Fitting a nanobody to a PqqD family protein

How does one binder cover a surface where oily phenylalanine rings lie beside carboxylates, amides and exposed backbone? Covering the rings displaces water, which the polar groups next door need unless they find new partners. That is the problem posed by this site, formed from helices, strands and loops on a PqqD family protein from Bacillales.

The target sequence: MEATIYKHDINFRVRNIANQKILLGNGEAFQLNETGYLIWESIDGTKDLKTILGIIMDSYESTEEVAKNDLINFINFLLEIKAIKEV

The starting nanobody: QVQLQESGGGLVQPGGSLRLSCAASGDVASIDILGWYRQSPGKQRELVATILGERIIVHVYSVKGRFTISRENAKNAWYLQMNSLKPEDTGVYYCHARDSRGVDSWGQGTQVTVSS

The predicted pose of the binder on its target:
Amino acid sequence: MEATIYKHDINFRVRNIANQKILLGNGEAFQLNETGYLIWESIDGTKDLKTILGIIMDSYESTEEVAKNDLINFINFLLEIKAIKEV
Amino acid sequence: QVQLQESGGGLVQPGGSLRLSCAASGDVASIDILGWYRQSPGKQRELVATILGERIIVHVYSVKGRFTISRENAKNAWYLQMNSLKPEDTGVYYCHARDSRGVDSWGQGTQVTVSS
Repeated sequence: MEATIYKHDINFRVRNIANQKILLGNGEAFQLNETGYLIWESIDGTKDLKTILGIIMDSYESTEEVAKNDLINFINFLLEIKAIKEV
Repeated sequence: QVQLQESGGGLVQPGGSLRLSCAASGDVASIDILGWYRQSPGKQRELVATILGERIIVHVYSVKGRFTISRENAKNAWYLQMNSLKPEDTGVYYCHARDSRGVDSWGQGTQVTVSS
């Protein structure tokens, strides 16, 4: 999982609506908080999960264990709604 | 195993507020994901809000600005504060947990009815 690279699905995007980050796609819309948006923007088809974990840890006071658990859970959420795919 | 019990549902007028509570028991230390889903009559259960791990919060857009999910780790509980309620929010609300092995647990549901 840490070496895995994901990219955004073509049917999903995040838009800034009334100062909120809204993930849109496949008839669904979700508001993401700051941590969720940081991860979404870090998923670019080139960075593996280990690299994205480093970005999270540089951005927030967090232990590696907490940041990794957050990342894995959000990746799984995005996979469930089909917002990302494995490269 | 995790067992979940909802409370706080009821009948309320449009524009009113309710606070739903979910109490967790059993293997609560294993909970990785927690949240709230709802099911309106004749529709499928849909996500309302969830906390993924510690820092990631997702709300369905239709409740943005009106509903807030929160947790109280000392009580092994989480909450859904529902403000500015609309008739469209009527449904059965279920608390949800997923443990570190990916096993989902659901409460029995609490009815929320928003009617004039």

Numbering runs sequentially along each chain and follows no antibody scheme. All structures and binding outcomes here are computed estimates, and none has been measured. Each design is made from, and compared with, the best so far, which we call the reference. At first this is the starting nanobody.

1. Does V58→N favour binding or disfavour it? It is predicted to disfavour it strongly. Binder V58, in CDR2, rests against target F30, L32 and F77, and with asparagine there the complex cannot be modelled reliably. The likely trouble is that an amide needs hydrogen bonds, which these oily side chains cannot supply. Valine stays.

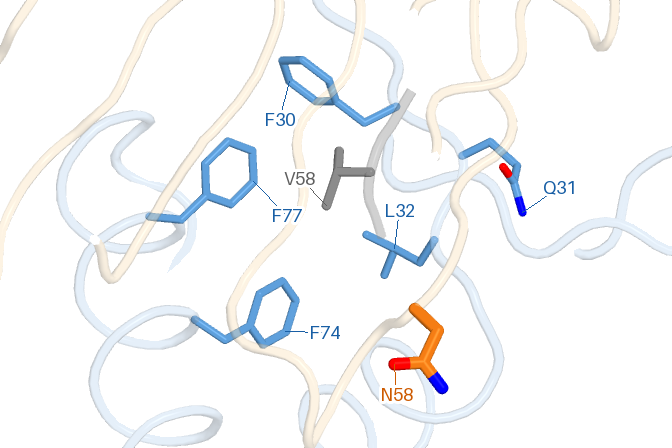
V58→N laid onto the reference pose, with the old side chain in gray, the new in orange, and target F30, Q31, L32, F74 and F77 in blue. The close-ups each come from a single predicted structure, whose polar contacts are dashed; the text goes by what most predictions agree on, which may be fewer bonds.

2. Would you call E54→M + I57→R + R98→N a gain or a loss? A large predicted loss. In the reference's CDR2, E54 touches target V66 and bonds through its backbone to target D70, while I57 pairs backbones with target N33. In CDR3, R98 forms a salt bridge with target E80. The variant has no dependable placement, and we cannot divide the blame from this design alone.

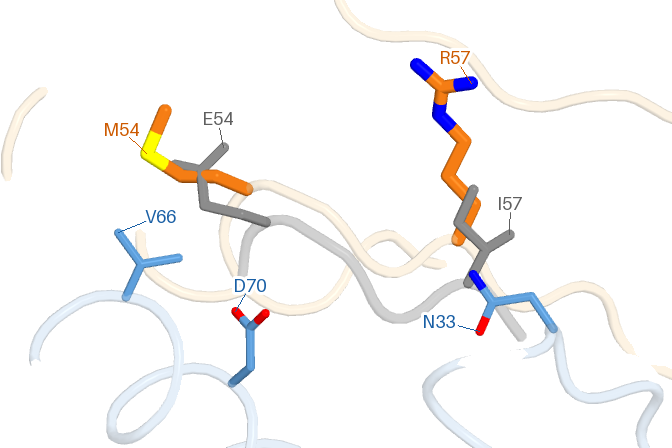
I57→R and E54→M laid onto the reference pose, beside target N33, V66 and D70.

3. Should I57→R by itself be avoided? Yes, predicted binding drops. Arginine keeps the backbone hydrogen bonds and packing that isoleucine makes with target N33, so the contacts do not explain the result. Perhaps isoleucine, branched at its beta carbon, better holds the extended shape that backbone pairing requires.

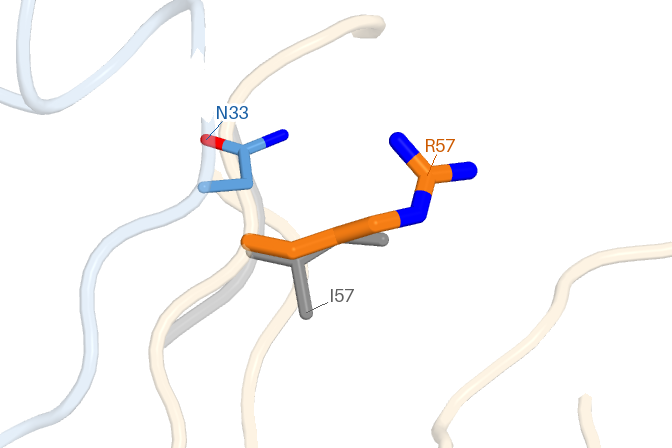
I57→R beside target N33.

4. Does I33→H help binding or hinder it? Neither, the prediction suggests. In CDR1, isoleucine leans on target N73, and histidine hydrogen-bonds to it instead. Meanwhile binder R55 loses its backbone bond to target D70, and binder K64 leaves target Q31. These changes may cancel, and the reference stands.

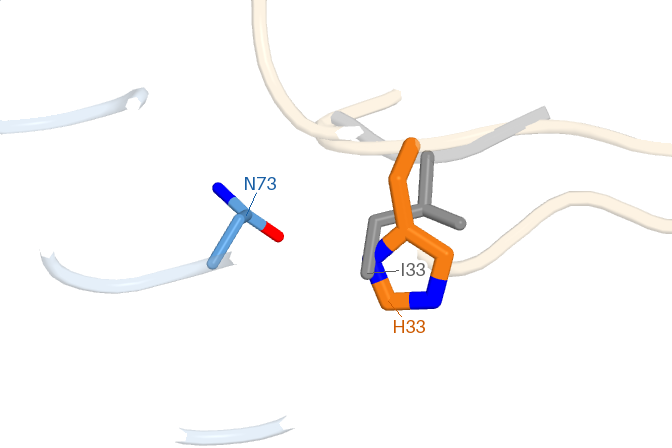
I33→H beside target N73.

5. Is I56→D a gain or a loss, in your view? A heavy loss, as computed. Binder I56, in CDR2, nestles among target T35, I39, D70 and F74, whereas the aspartate variant finds no convincing fit. Burying a negative charge in a largely nonpolar recess, beside another carboxylate, is probably too costly.

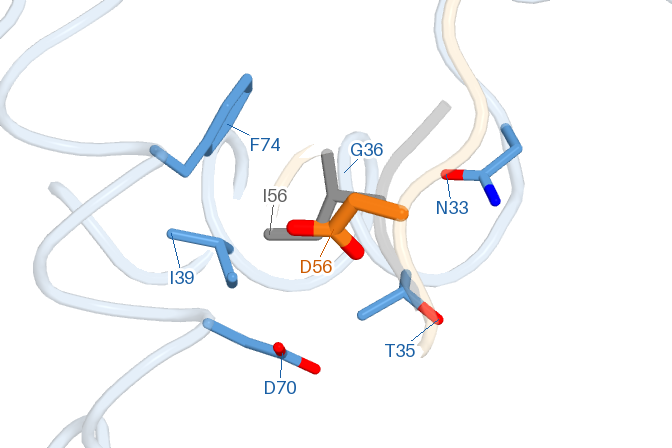
I56→D laid onto the reference pose, among target T35, I39, D70 and F74.

6. Should we avoid E54→L + I57→L + R98→A? Yes, modelled binding falls steeply. The replaced residues meet target V66, D70, N33 and E80, and no trustworthy complex shows what becomes of those contacts. Alanine cannot form a salt bridge and leucine lacks beta branching, but either explanation is conjecture here.

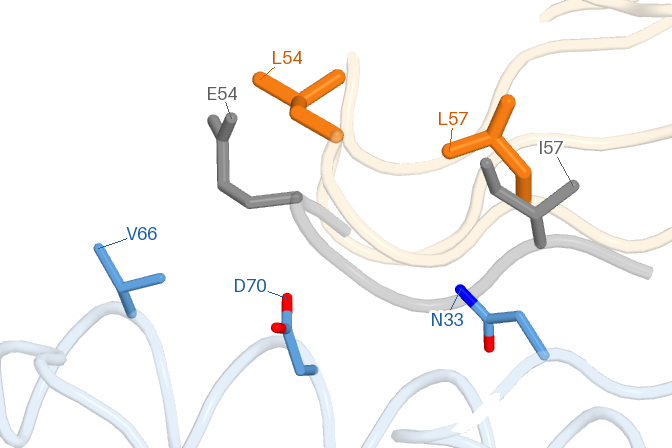
I57→L and E54→L laid onto the reference pose, near target N33, V66 and D70.

7. Does D32→E + G53→L + V58→I favour binding or disfavour it? The prediction is strongly unfavourable. Binder D32 in CDR1 and G53 in CDR2 only graze the target helix around N69 and N73, while binder V58 sits on the phenylalanine patch. Every replacement is larger, so crowding is plausible, though the variant's placement is too uncertain to show where.

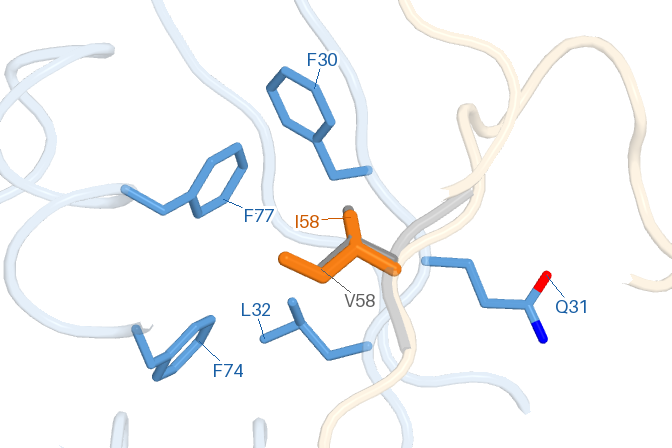
V58→I with target F30, Q31, L32, F74 and F77.

8. Would you judge R98→L a gain or a loss? A large loss in predicted binding. The salt bridge to target E80 disappears, and leucine finds no lasting partner. Binder L47, in the framework, also slips off target F77, and binder V58 off target L32. The charge pair seems to steady the wider interface, and its removal may have contributed in designs 2 and 6.

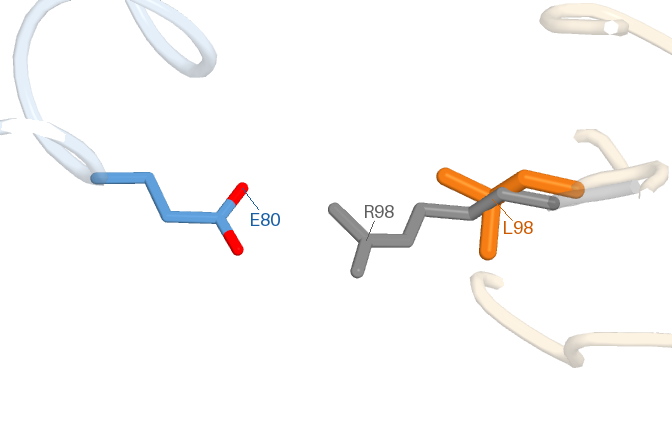
R98→L beside target E80.

9. Should E54→S be avoided? No, it boosts predicted binding. Serine gives up glutamate's contact with target V66, keeps the backbone bond to target D70 and adds a side-chain hydrogen bond to it. Binder K64 loses touch with target Q31. In this setting, a hydroxyl probably suits that aspartate better than a second negative charge does. This design becomes the reference.

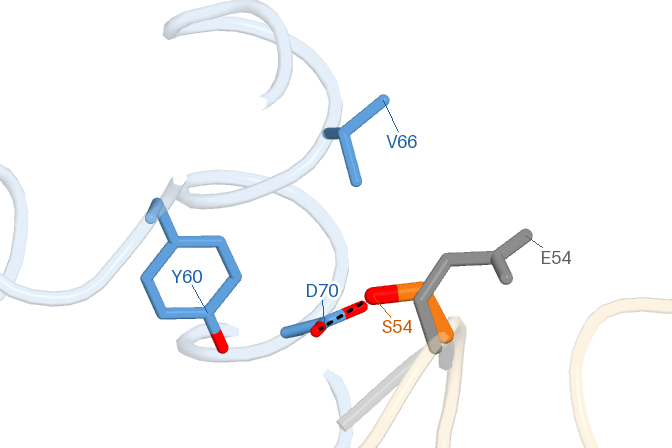
E54→S with target Y60, V66 and D70.

10. Does D32→N work for binding or against it? For it, by the prediction. In the current reference, binder D32 hydrogen-bonds to target N69. Asparagine reaches target N73 as well, plausibly because an amide can both donate and accept. Binder I56 also picks up contact with target I39. We carry N32 forward alongside S54.

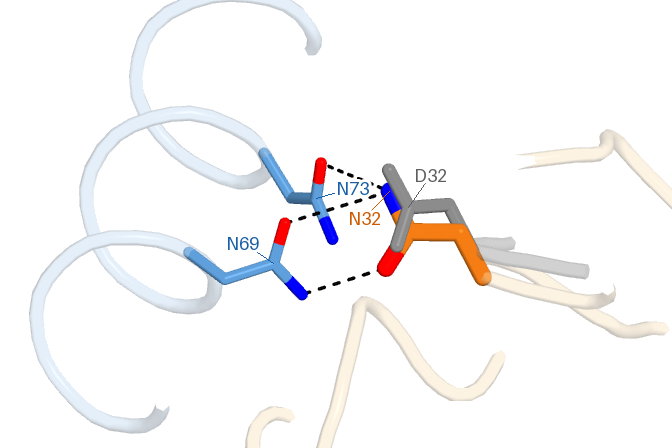
D32→N with target N69 and N73.

11. What would you say of G53→Q + R55→F + I57→Q, gain or loss? A severe predicted loss, with no credible bound arrangement. In the reference's CDR2, G53 skims the target helix, R55 lies against target T35 and Y60, and I57 pairs with target N33. As in design 7, glycine may have no room to grow, but the accompanying mutations leave that unproven.

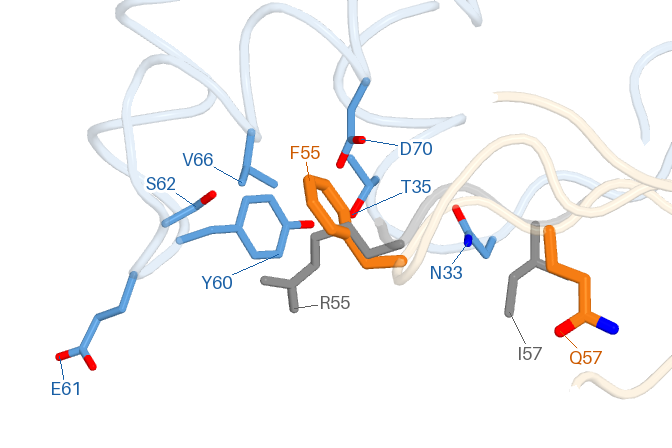
R55→F and I57→Q near target N33, T35, Y60 and D70.

12. Should N32→G + I33→R + I56→V be avoided? No, computed binding improves. Glycine trades asparagine's bonds for a backbone bond to target N73. Binder position 33 leaves target N73 to form a salt bridge with target E80. Valine retains target T35 and F74 but lets go of I39 and D70. Elsewhere, binder L52 gains contact with target N73, and binder R55 bonds to target S62 and D70. The new charge pair is an attractive explanation, but no mutation is isolated. All three enter the reference.

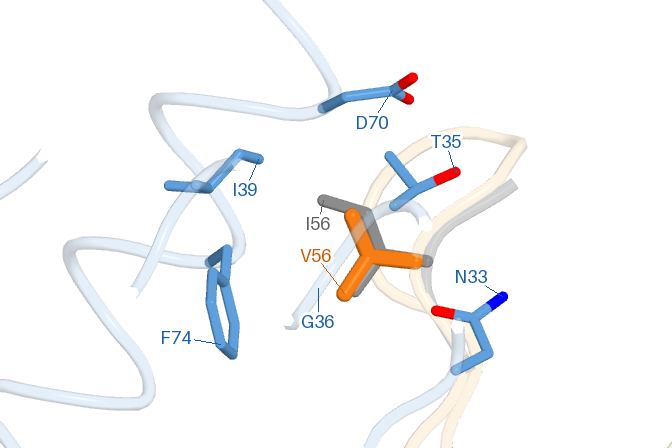
I56→V among target T35, I39, D70 and F74.

13. Does V56→S favour binding or disfavour it? It disfavours it, as modelled. Serine still touches target T35 but loses F74, and binder R55 loses its hydrogen bond to target S62 and its backbone bond to target D70. The aromatic ring apparently needs a nonpolar neighbour, so valine remains.

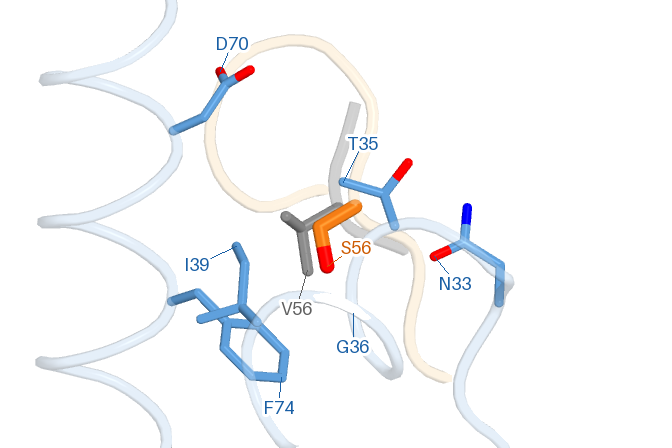
V56→S among target T35, I39, D70 and F74.

14. Would you count S54→E as a gain or a loss? Seemingly neither; the prediction is a wash. Glutamate recovers target V66 and keeps the backbone bond to target D70 while losing the side-chain bond, and binder V56 gains target G36. Compare design 9: serine's advantage appears to depend on its surroundings, which have since changed. The reference keeps S54.

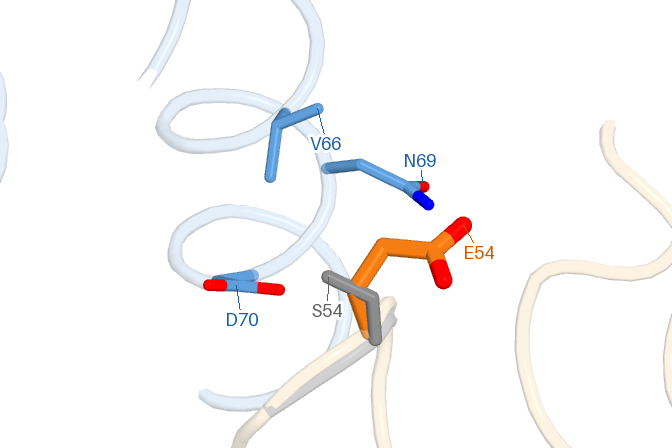
S54→E with target V66, N69 and D70.

15. Is G32→L + G53→L + V56→Y something to avoid? Yes, expected binding drops sharply. In the reference, G32 bonds to target N73, G53 brushes the same helix, and V56 fits against target T35 and F74. Enlarging them all leaves no reliable complex, perhaps because the loops can no longer approach closely.

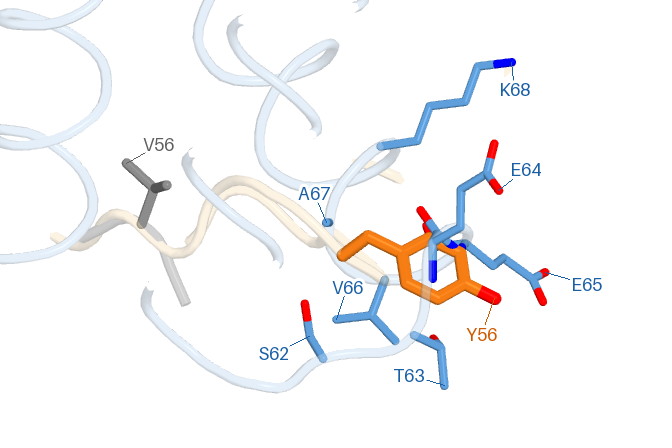
V56→Y laid onto the reference pose, with target residues S62 through K68.

16. Does I57→T strengthen binding or weaken it? Neither, it seems from the calculation. Threonine preserves isoleucine's contacts with target N33 and adds a side-chain hydrogen bond, while binder V56 gains target G36. Threonine is also beta-branched, which may explain why it is tolerated where arginine is not. The extra bond brings no clear benefit, and I57 stays.

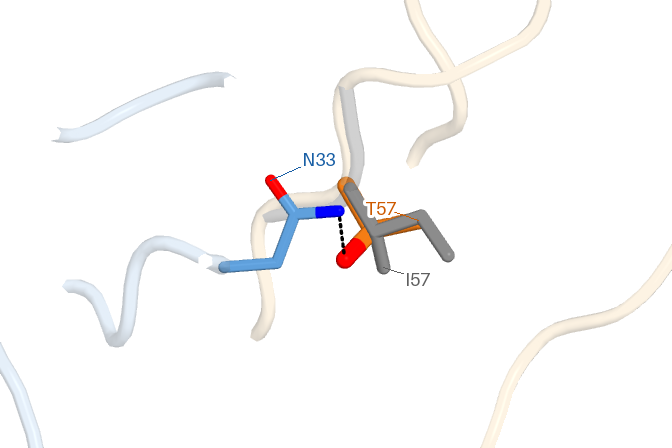
I57→T beside target N33.

17. Is G32→Y + V56→I + I57→Y a gain or a loss, do you think? A predicted loss. The tyrosines preserve the contacts with target N73 and N33, and isoleucine adds target D70 to T35 and F74. However, binder R55 gives up its bond to target S62 and its backbone bond and salt bridge to target D70, bonding instead to the backbone of target E61. That shift may be the cost, though we cannot assign it to one mutation.

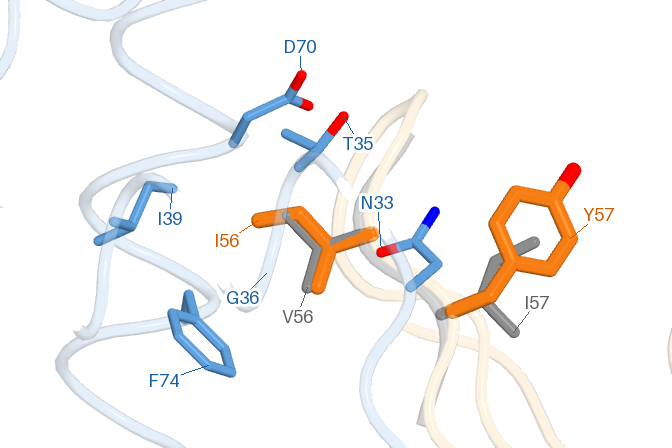
V56→I and I57→Y with target N33, T35, D70 and F74.

18. Should V56→W be avoided? Yes, predicted binding falls a long way. Where valine meets target T35 and F74, tryptophan makes no consistent contact. Binder R55 loses target Y60 and S62, and binder V60 replaces binder L47 against target F30. The indole is presumably too big for the recess and displaces the nanobody.

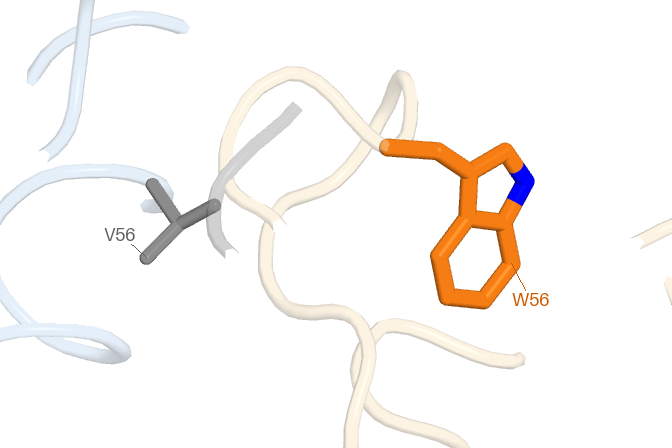
V56→W, with the reference binder laid onto the variant's pose.

19. Does R55→T favour binding or disfavour it? Neither appreciably, as computed. Arginine's contacts with target Y60 and S62 go, as does its salt bridge with target D70. Threonine keeps the backbone bonds, and both packs against and hydrogen-bonds to target T35 and D70. Binder V56 gains target G36 and D70, while binder S54 loses its side-chain bond to that aspartate. One polar network seems to substitute for another, and the reference retains R55.

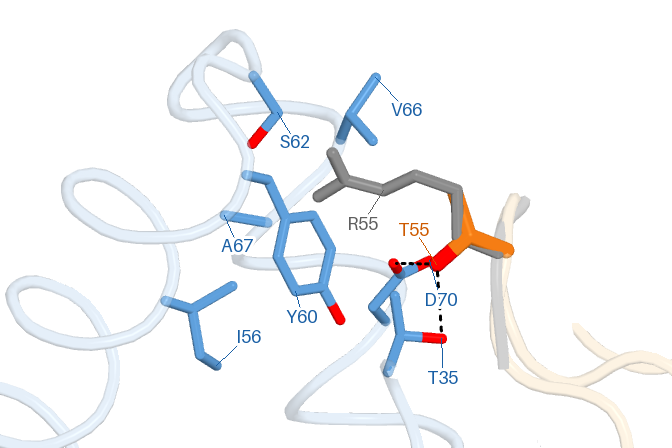
R55→T with target T35, Y60, S62 and D70.

The best overall is design 12, which differs from the start by D32→G + I33→R + E54→S + I56→V. It is predicted to bind far better than the starting nanobody, and its interface is modelled with confidence.

Its sequence: QVQLQESGGGLVQPGGSLRLSCAASGDVASIGRLGWYRQSPGKQRELVATILGSRVIVHVYSVKGRFTISRENAKNAWYLQMNSLKPEDTGVYYCHARDSRGVDSWGQGTQVTVSS

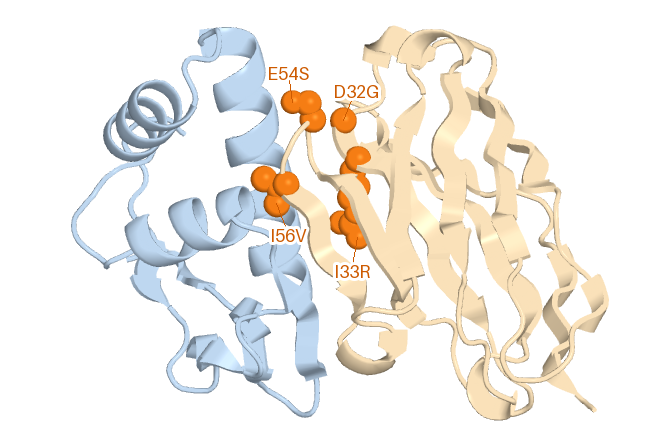
The whole final complex, with the target in pale blue, the binder in pale orange and the side chains that differ from the start as orange spheres.

So what does this target want? The predictions favour a nonpolar centre, with binder L47, L52, V56 and V58 covering target F30, F74 and F77. Binder position 56 does best with valine or isoleucine, and position 58 with valine. Alongside them, binder I57, H59 and Y61 pair backbones with target N33, Q31 and A29, and a beta-branched residue, isoleucine or threonine, appears to suit position 57.

Around that centre, the predictions favour partners for the target's acids and amides. Binder R98 meets target E80, joined by binder R33, whose separate contribution is unknown. Near target D70, serine at binder position 54 matches or beats glutamate, depending on context, and position 55 accepts arginine or threonine. At binder position 32, asparagine improves on aspartate, and glycine serves in the best combination, each bonding to target N73.

They disfavour a polar, charged or very bulky residue at binder position 56, asparagine at 58, arginine at 57 and the loss of R98. Binder G53 is prudently left alone, since every design that enlarges it fares badly, although always in company with other mutations.